# Mutating a minibinder against an HD/PDEase domain-containing protein

The target was an HD/PDEase domain-containing protein from Corynebacterium.

Target sequence: MTNFATHPDATIRAAHALAARAHADDVRPGPGGADEPYLRHVERVAEMVEAVGGTPDMIAAALLHDVAEDHPETWESERAGLPADVVKHVEALTKRDGEDYADFVDRAAADERSRAIKLADVRDNHGGLGNLPTDTDAERARVDKLRARYSAALERLERDSGE

Starting binder sequence: QRSSSSSSSRRRRRSRAIVELLDKIMEAFDEFGLDDDIDPTTLYGLSRAKRRLGKDRDSDRRARKVIKKLMRKLKPKNRPAYEALKALQEKEL

Modelled complex:
């Protein structure tokens, strides 16, 4: 397990510190339906990107990939202090107003580096669907829609992989 | 009637208003097929907000964060629904 807070690369350390500040109060579903700090999601995505040989800018962008979406004011104030390629990847990984999900996935996949990050992100989200509550018909239907959406995204993102 | 402390009564009233607003926002999402803007964290936040609202000091704050995210996603997809719900938010909260 990589400790990104003490990573040798300064860009990765700075990205991790920013993600930790931005997501400090954010939670997501963890095992057994417990709160999981959002930082753990972006850390798992960054670990996957590192494991497949991602560059420091790609790993930093993985840590930051939801900051523009979830904390747009923080992103706007902080992005000037980041390397241009990190900013480019994060913005390629941020869904635009009016863009449907399939078109967003195709756009993110247009660059191999942002494609690798998006694939890791979808894999983490798909793998975590079992942590969502399914006590009501509405909850079950929403989880089923997400499962279908992420399965389709994985097919698109894995289609021309050199794996 | 014979009230508990004013801060406790105010928190309970705000908590009920927040749950009502969350429900109306999700009805708008369901009615207009806005599923593309829903992710696992948002679904979890909605469920958690409704289960825990009024039960601890952070519940209302976390619920307001979920409302803020959902309203931001609703605005470009259905401006009339956004405007109606924003007016309700301002009136009740």
């Amino acid at each position: 397990m990589t400790n990104f807070a003490t990573h040798p690369d300064a860009t990765i350390r700075a990205a991790h510190a920013l993600a930790a500040r931005a997501h400090a109060d954010d939670v997501r579903p963890g095992p057994g339906g417990a709160d999981e700090p959002y930082l753990r999601h972006v850390e798992r995505v960054a670990e996957m990107v590192e494991a497949v040989g991602g560059t420091p800018d790609m790993i930093a962008a993985a840590l930051l990939h939801d900051v523009a979406e979830d904390h747009p004011e923080t992103w706007e104030s902080e992005r000037a202090g980041l390397p241009a390629d990190v900013v480019k990847h994060v913005e390629a990984l941020t869904k635009r107003d009016g863009e449907d999900y399939a078109d967003f996935v195709d756009r993110a996949a247009a660059d191999e580096r942002s494609r690798a990050i998006k694939l890791a992100d979808v894999r983490d989200n798909h793998g975590g669907l079992g942590n969502l509550p399914t006590d009501t018909d509405a909850e079950r239907a929403r989880v089923d829609k997400l499962r279908a959406r992420y399965s389709a995204a994985l097919e698109r993102l894995e289609r021309d992989s050199g794996e | 009637q014979r009230s508990s402390s004013s801060s406790s009564s105010r928190r309970r009233r705000r908590s009920r208003a927040i749950v009502e607003l969350l429900d109306k926002i999700m009805e708008a999402f369901d009615e207009f097929g806005l599923d593309d803007d829903i992710d696992p964290t948002t679904l979890y936040g909605l469920s958690r907000a409704k289960r825990r609202l009024g039960k601890d000091r952070d519940s209302d704050r976390r619920a307001r964060k979920v409302i803020k995210k959902l309203m931001r996603k609703l605005k470009p997809k259905n401006r009339p629904a956004y405007e109606a719900l924003k007016a309700l938010q301002e009136k009740e909260l």

All structures and binding effects described here were computed, and none was measured.

## Step 1: arginine 72 to isoleucine

The Ile72 variant was predicted to bind less well than the starting design and was dropped. In binder helix 3, Arg72 had hydrogen-bonded to the backbone of target Glu69. An isoleucine side chain cannot make that bond, and it settled against target Pro72 as the pose shifted, apparently a poor exchange.

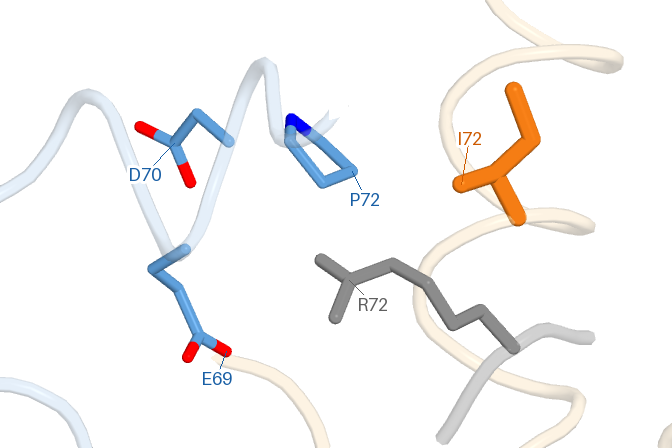
Arginine 72 to isoleucine near target Glu69, Asp70 and Pro72, with the old side chain gray, the new one orange and target residues blue. Each close-up shows one of several predicted models, with close polar atoms joined by dashes; the discussion ignores those that don't recur across predictions.

## Step 2: aspartate 39 to valine, threonine 41 to tyrosine, tyrosine 44 to tryptophan

Adopting these mutations was expected to weaken the hold on the target, so they were discarded. In binder helix 2, Tyr44 had hydrogen-bonded to target Gly33 and Asp35, whereas tryptophan, lacking the hydroxyl, only rested against target Val27 and Pro29. Binder Tyr41 lost threonine's packing with target Arg28 and Tyr38. Either loss may have outweighed the closer fit of binder Val39 against target Leu146.

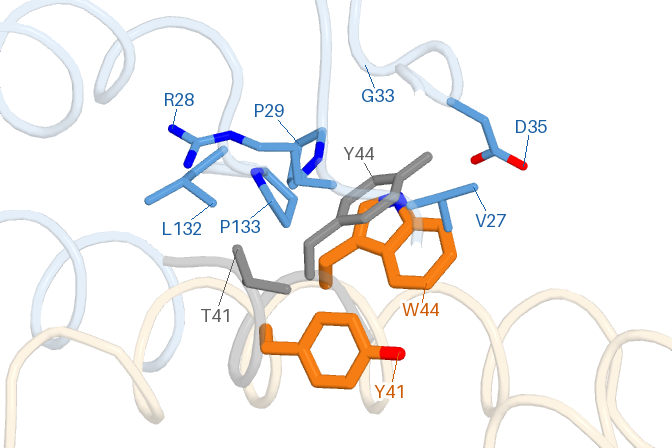
Tyrosine 44 to tryptophan and threonine 41 to tyrosine near target Val27, Arg28, Pro29, Gly33 and Asp35.

## Step 3: aspartate 36 to leucine, threonine 41 to tryptophan, lysine 73 to tyrosine

With these in place, predicted engagement was far worse, and the starting design stood. Binder Asp36, in the loop before helix 2, had hydrogen-bonded to the backbone of target Tyr101, and binder Lys73 had paired with target Glu69. Losing those bonds or crowding position 41 could have mattered, but no reliable pose emerged to show which.

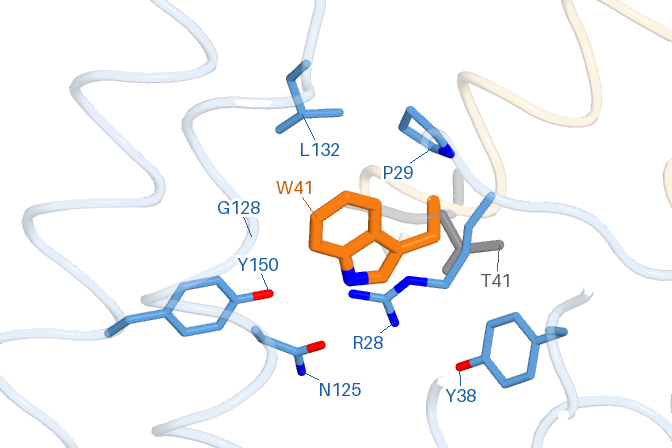
Threonine 41 to tryptophan near target Arg28, Pro29, Tyr38 and Asn125.

## Step 4: aspartate 58 to lysine

Predicted affinity improved with Lys58, making this the best design so far. The aspartate in binder helix 3 had had no lasting partner, and lysine only grazed target Asp25, which lost its salt bridge to binder Arg61. Direct contacts therefore explained little, though a positive charge plausibly suited this acidic neighborhood.

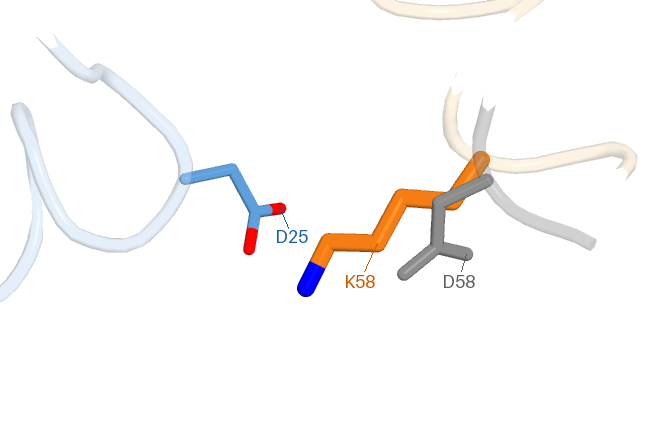
Aspartate 58 to lysine near target Asp25.

## Step 5: methionine 26 to glutamate, leucine 43 to tyrosine, proline 76 to alanine

This variant was modelled as less able to bind than the best design so far and was set aside. Binder Glu26 traded packing for a salt bridge with target Arg142, binder Tyr43 additionally reached target Glu139, and binder Ala76 lost touch with target Gly98. Binder Asp36 and Tyr44 also lost hydrogen bonds to the target backbone, a possible cost that could not be assigned to one mutation.

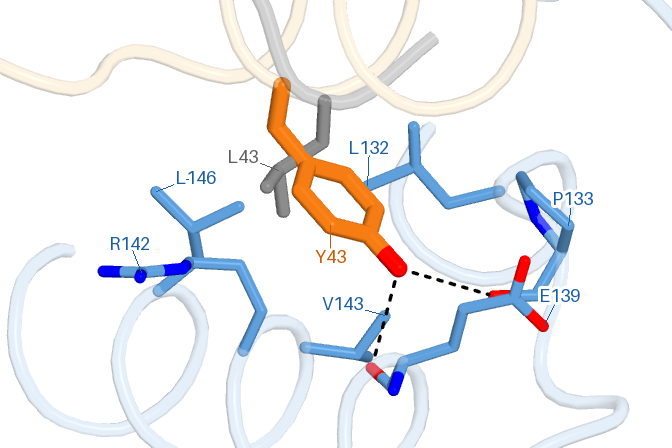
Leucine 43 to tyrosine near target Leu132, Glu139, Arg142 and Leu146.

## Step 6: aspartate 39 to serine, leucine 43 to isoleucine, proline 76 to glutamine

Taking these on was predicted to loosen binding greatly, and none was kept. Binder Leu43 had nestled against target Leu132, Arg142 and Leu146. Isoleucine, branched closer to the backbone, kept only the arginine, suggesting that shape mattered alongside hydrophobicity. Binder Ser39 and Gln76 merely brushed the target and may have shared the blame.

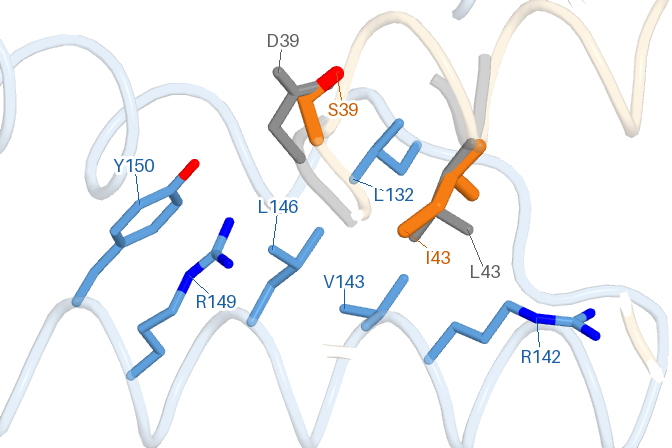
Leucine 43 to isoleucine and aspartate 39 to serine near target Leu132, Arg142, Leu146 and Arg149.

## Step 7: isoleucine 38 to arginine, serine 47 to alanine, arginine 72 to isoleucine

With this trio, computed engagement fell far below that of the best design so far, which was retained. The pose was too uncertain to read. The backbone of binder Ile38 had bonded to target Arg149, so arginine there may have met repulsion. The mutation at position 72 had already been unfavorable alone.

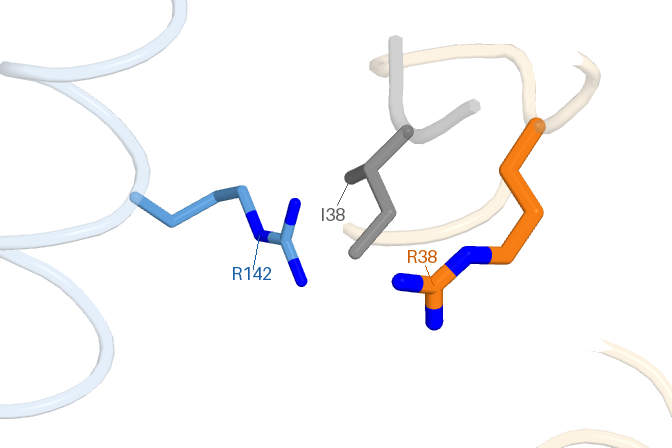
Isoleucine 38 to arginine near target Arg142.

## Step 8: proline 40 to isoleucine, proline 76 to alanine, lysine 77 to arginine

Computed affinity rose, and all three mutations were carried forward. In binder helix 2, Pro40 had touched target Leu146 and Tyr150. Isoleucine spread across target Pro29, Asn125, Gly128, Leu129, Leu132 and Tyr150, and its backbone hydrogen-bonded to that tyrosine, perhaps because replacing proline frees an amide hydrogen.

Binder Arg77 added a salt bridge to target Asp100, while binder Ala76 stayed against target Asp97. Filling the largely hydrophobic patch was an attractive explanation, but Ile40 was not tested alone.

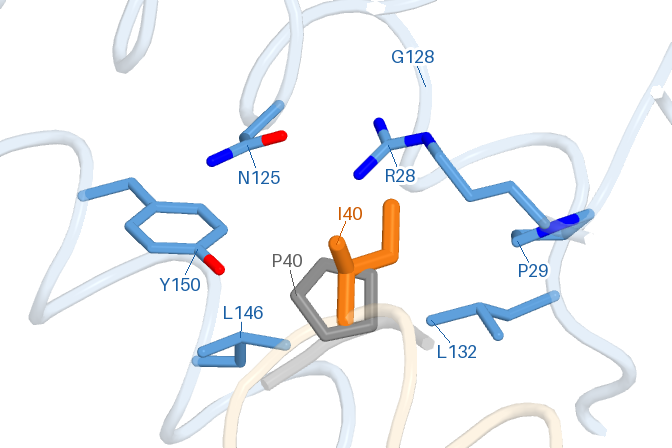
Proline 40 to isoleucine near target Pro29, Asn125, Leu132, Leu146 and Tyr150.

## Step 9: isoleucine 40 to leucine, glycine 45 to isoleucine, arginine 48 to lysine

The resulting binder was predicted to bind better and became the best design so far. Binder Leu40 gave up target Asn125 and Gly128 and gained target Leu146, a more hydrophobic partner, while keeping the backbone bond to target Tyr150. Binder Ile45 skimmed target Val27, and binder Lys48 preserved the salt bridge to target Asp35. Salt bridges elsewhere also rearranged, so the credit belonged to the set.

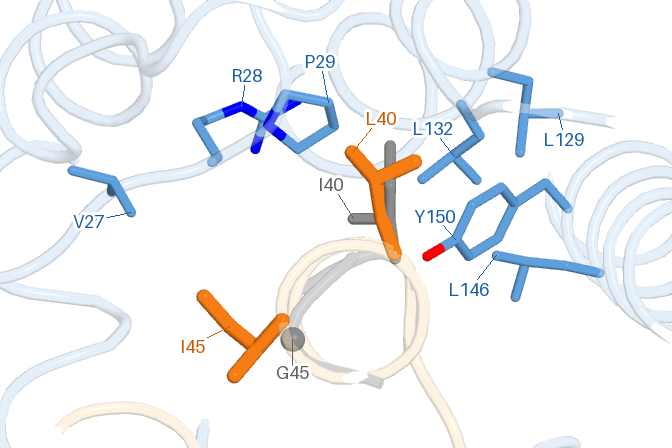
Isoleucine 40 to leucine and glycine 45 to isoleucine near target Val27, Pro29, Leu129, Leu132 and Leu146.

## Step 10: methionine 26 to glutamate

Adopting Glu26 alone was expected to weaken the grip, so methionine stayed in binder helix 1. Glutamate still lay against target Arg142 and even added a salt bridge, but binder Leu43 lost contact with target Val143. The new ion pair may not have repaid the cost of stripping water from its charges.

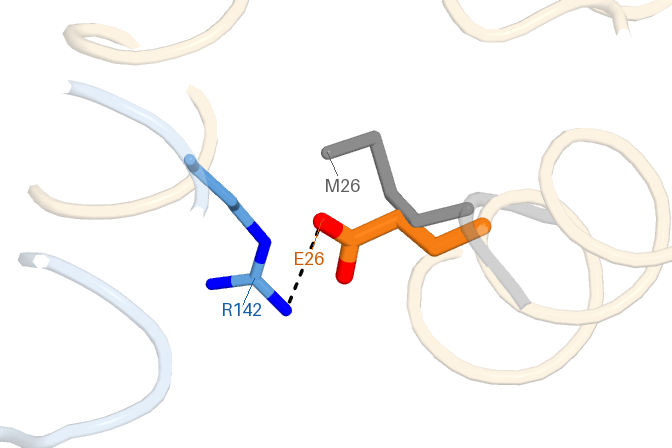
Methionine 26 to glutamate near target Arg142.

## Step 11: isoleucine 38 to histidine, leucine 46 to glutamate, lysine 69 to tyrosine

With these installed, modelled engagement was far poorer, and they were dropped. Binder Lys69 had formed salt bridges with target Glu69 and Asp70, whereas neutral tyrosine offered only packing and a hydrogen bond to that glutamate. Binder His38 kept the backbone bond to target Arg149, and binder Glu46 paired with target Arg142. The lost lysine charge was one plausible cause, alongside altered packing at binder Leu40 and Leu43.

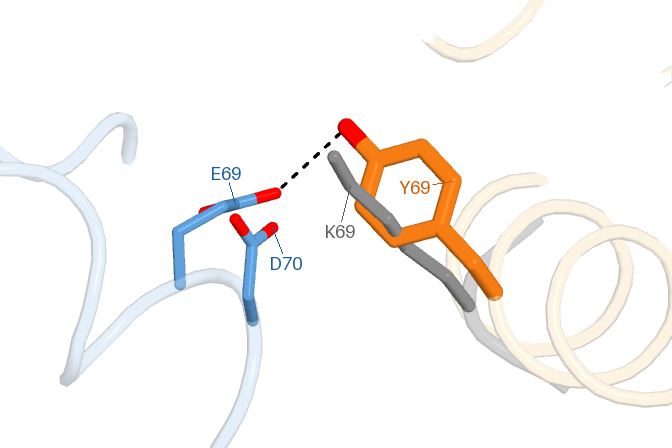
Lysine 69 to tyrosine near target Glu69 and Asp70.

## Step 12: serine 6 to phenylalanine, leucine 46 to isoleucine, lysine 55 to serine

This variant was predicted to bind about as well as the best design so far and was not kept. Binder positions 6 and 55 had no stable partners before or after, and position 46 lost only a glancing contact with target Arg142.

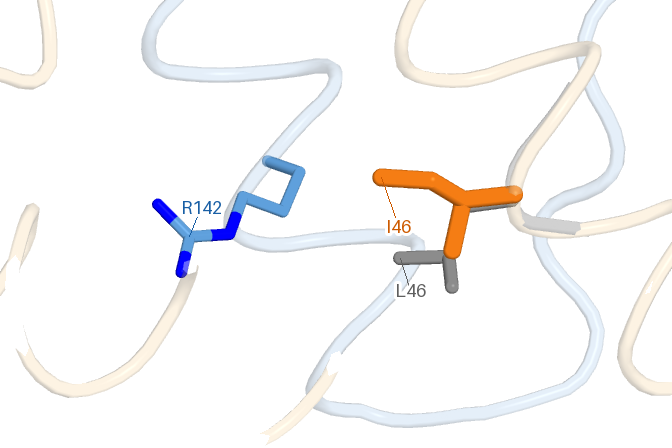
Leucine 46 to isoleucine near target Arg142.

## Step 13: arginine 10 to glutamate

Switching to Glu10 was expected to hold the target about equally tightly, and arginine remained. Neither side chain in binder helix 1 made lasting target contact, probably why reversing the charge mattered little.

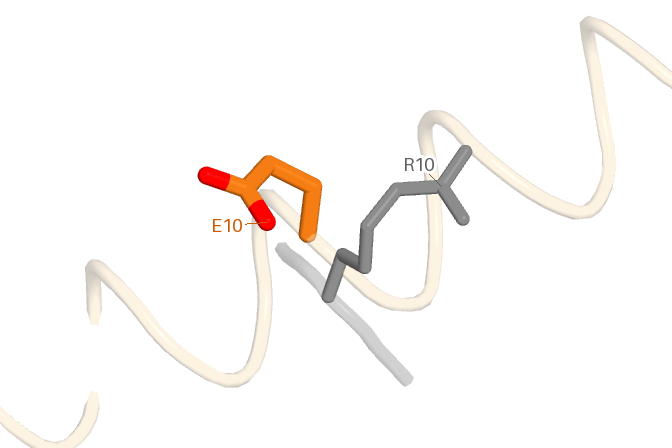
Arginine 10 to glutamate, with no target residue close enough to draw.

## Step 14: leucine 34 to methionine

With Met34 in place, predicted engagement roughly matched the best design so far, which kept leucine. This binder loop position lacked a steady target partner with either residue.

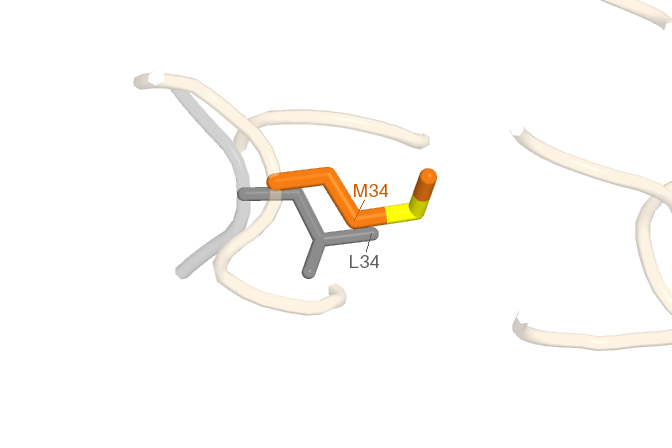
Leucine 34 to methionine, with no target residue nearby.

## Step 15: arginine 72 to lysine, alanine 76 to asparagine, arginine 77 to tryptophan

Predicted affinity fell, and the set was discarded. Binder Asn76 hydrogen-bonded to target Asp97, and binder Trp77 lay over target Asp97 and Gly98, but binder Lys72 lost the bond to the backbone of target Glu69. Together with step 1, this hinted that arginine's reach and bonding geometry mattered, though lysine was not tested alone.

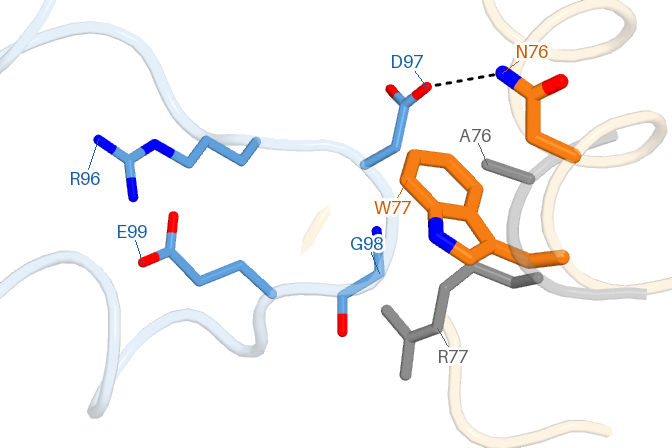
Arginine 77 to tryptophan and alanine 76 to asparagine near target Arg96, Asp97, Gly98 and Glu99.

## Step 16: serine 4 to aspartate

The Asp4 variant was modelled as about equally able to bind and was not adopted. Neither residue, near the binder's amino terminus, touched the target consistently.

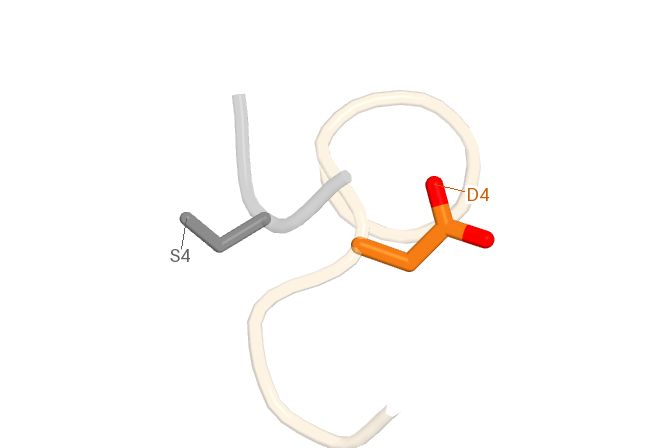
Serine 4 to aspartate, with the old binder laid onto the new pose and no target residue nearby.

## The overall best design

The design from step 9 was the overall best, predicted to bind far better than the start through a confidently modelled interface. Its new residues were Leu40, Ile45, Lys48, Lys58, Ala76 and Arg77.

Final binder sequence: QRSSSSSSSRRRRRSRAIVELLDKIMEAFDEFGLDDDIDLTTLYILSKAKRRLGKDRKSDRRARKVIKKLMRKLKARNRPAYEALKALQEKEL

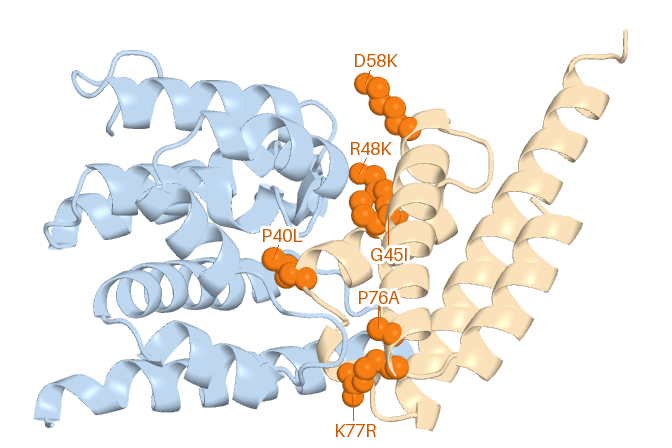
The final complex, with the target pale blue, the binder pale orange and side chains that differ from the start as orange spheres.

## What this target wants from a binder

The predictions favored a hydrophobic center on binder helix 2, with leucines at 40 and 43 covering the patch around target Leu129, Leu132, Val143 and Leu146. Beside them, binder Tyr44 supplied both a ring for packing and hydrogen bonds to target Gly33 through Asp35.

Around that center they favored complementary charge. The binder's acidic loop, Asp35 to Asp37, met target Lys95, Lys145 and Arg149. The binder's basic helix 3, including Lys58, Lys69, Arg72 and Lys73, faced target Asp25, Glu69 and Asp70.

They disfavored glutamate at binder position 26 and isoleucine at 72, each tested alone. Less certainly, because the mutations came in groups, they argued against bulky aromatics at 41, replacing Leu43 or Tyr44, adding positive charge to the acidic loop, and removing the lysines at 69 and 73.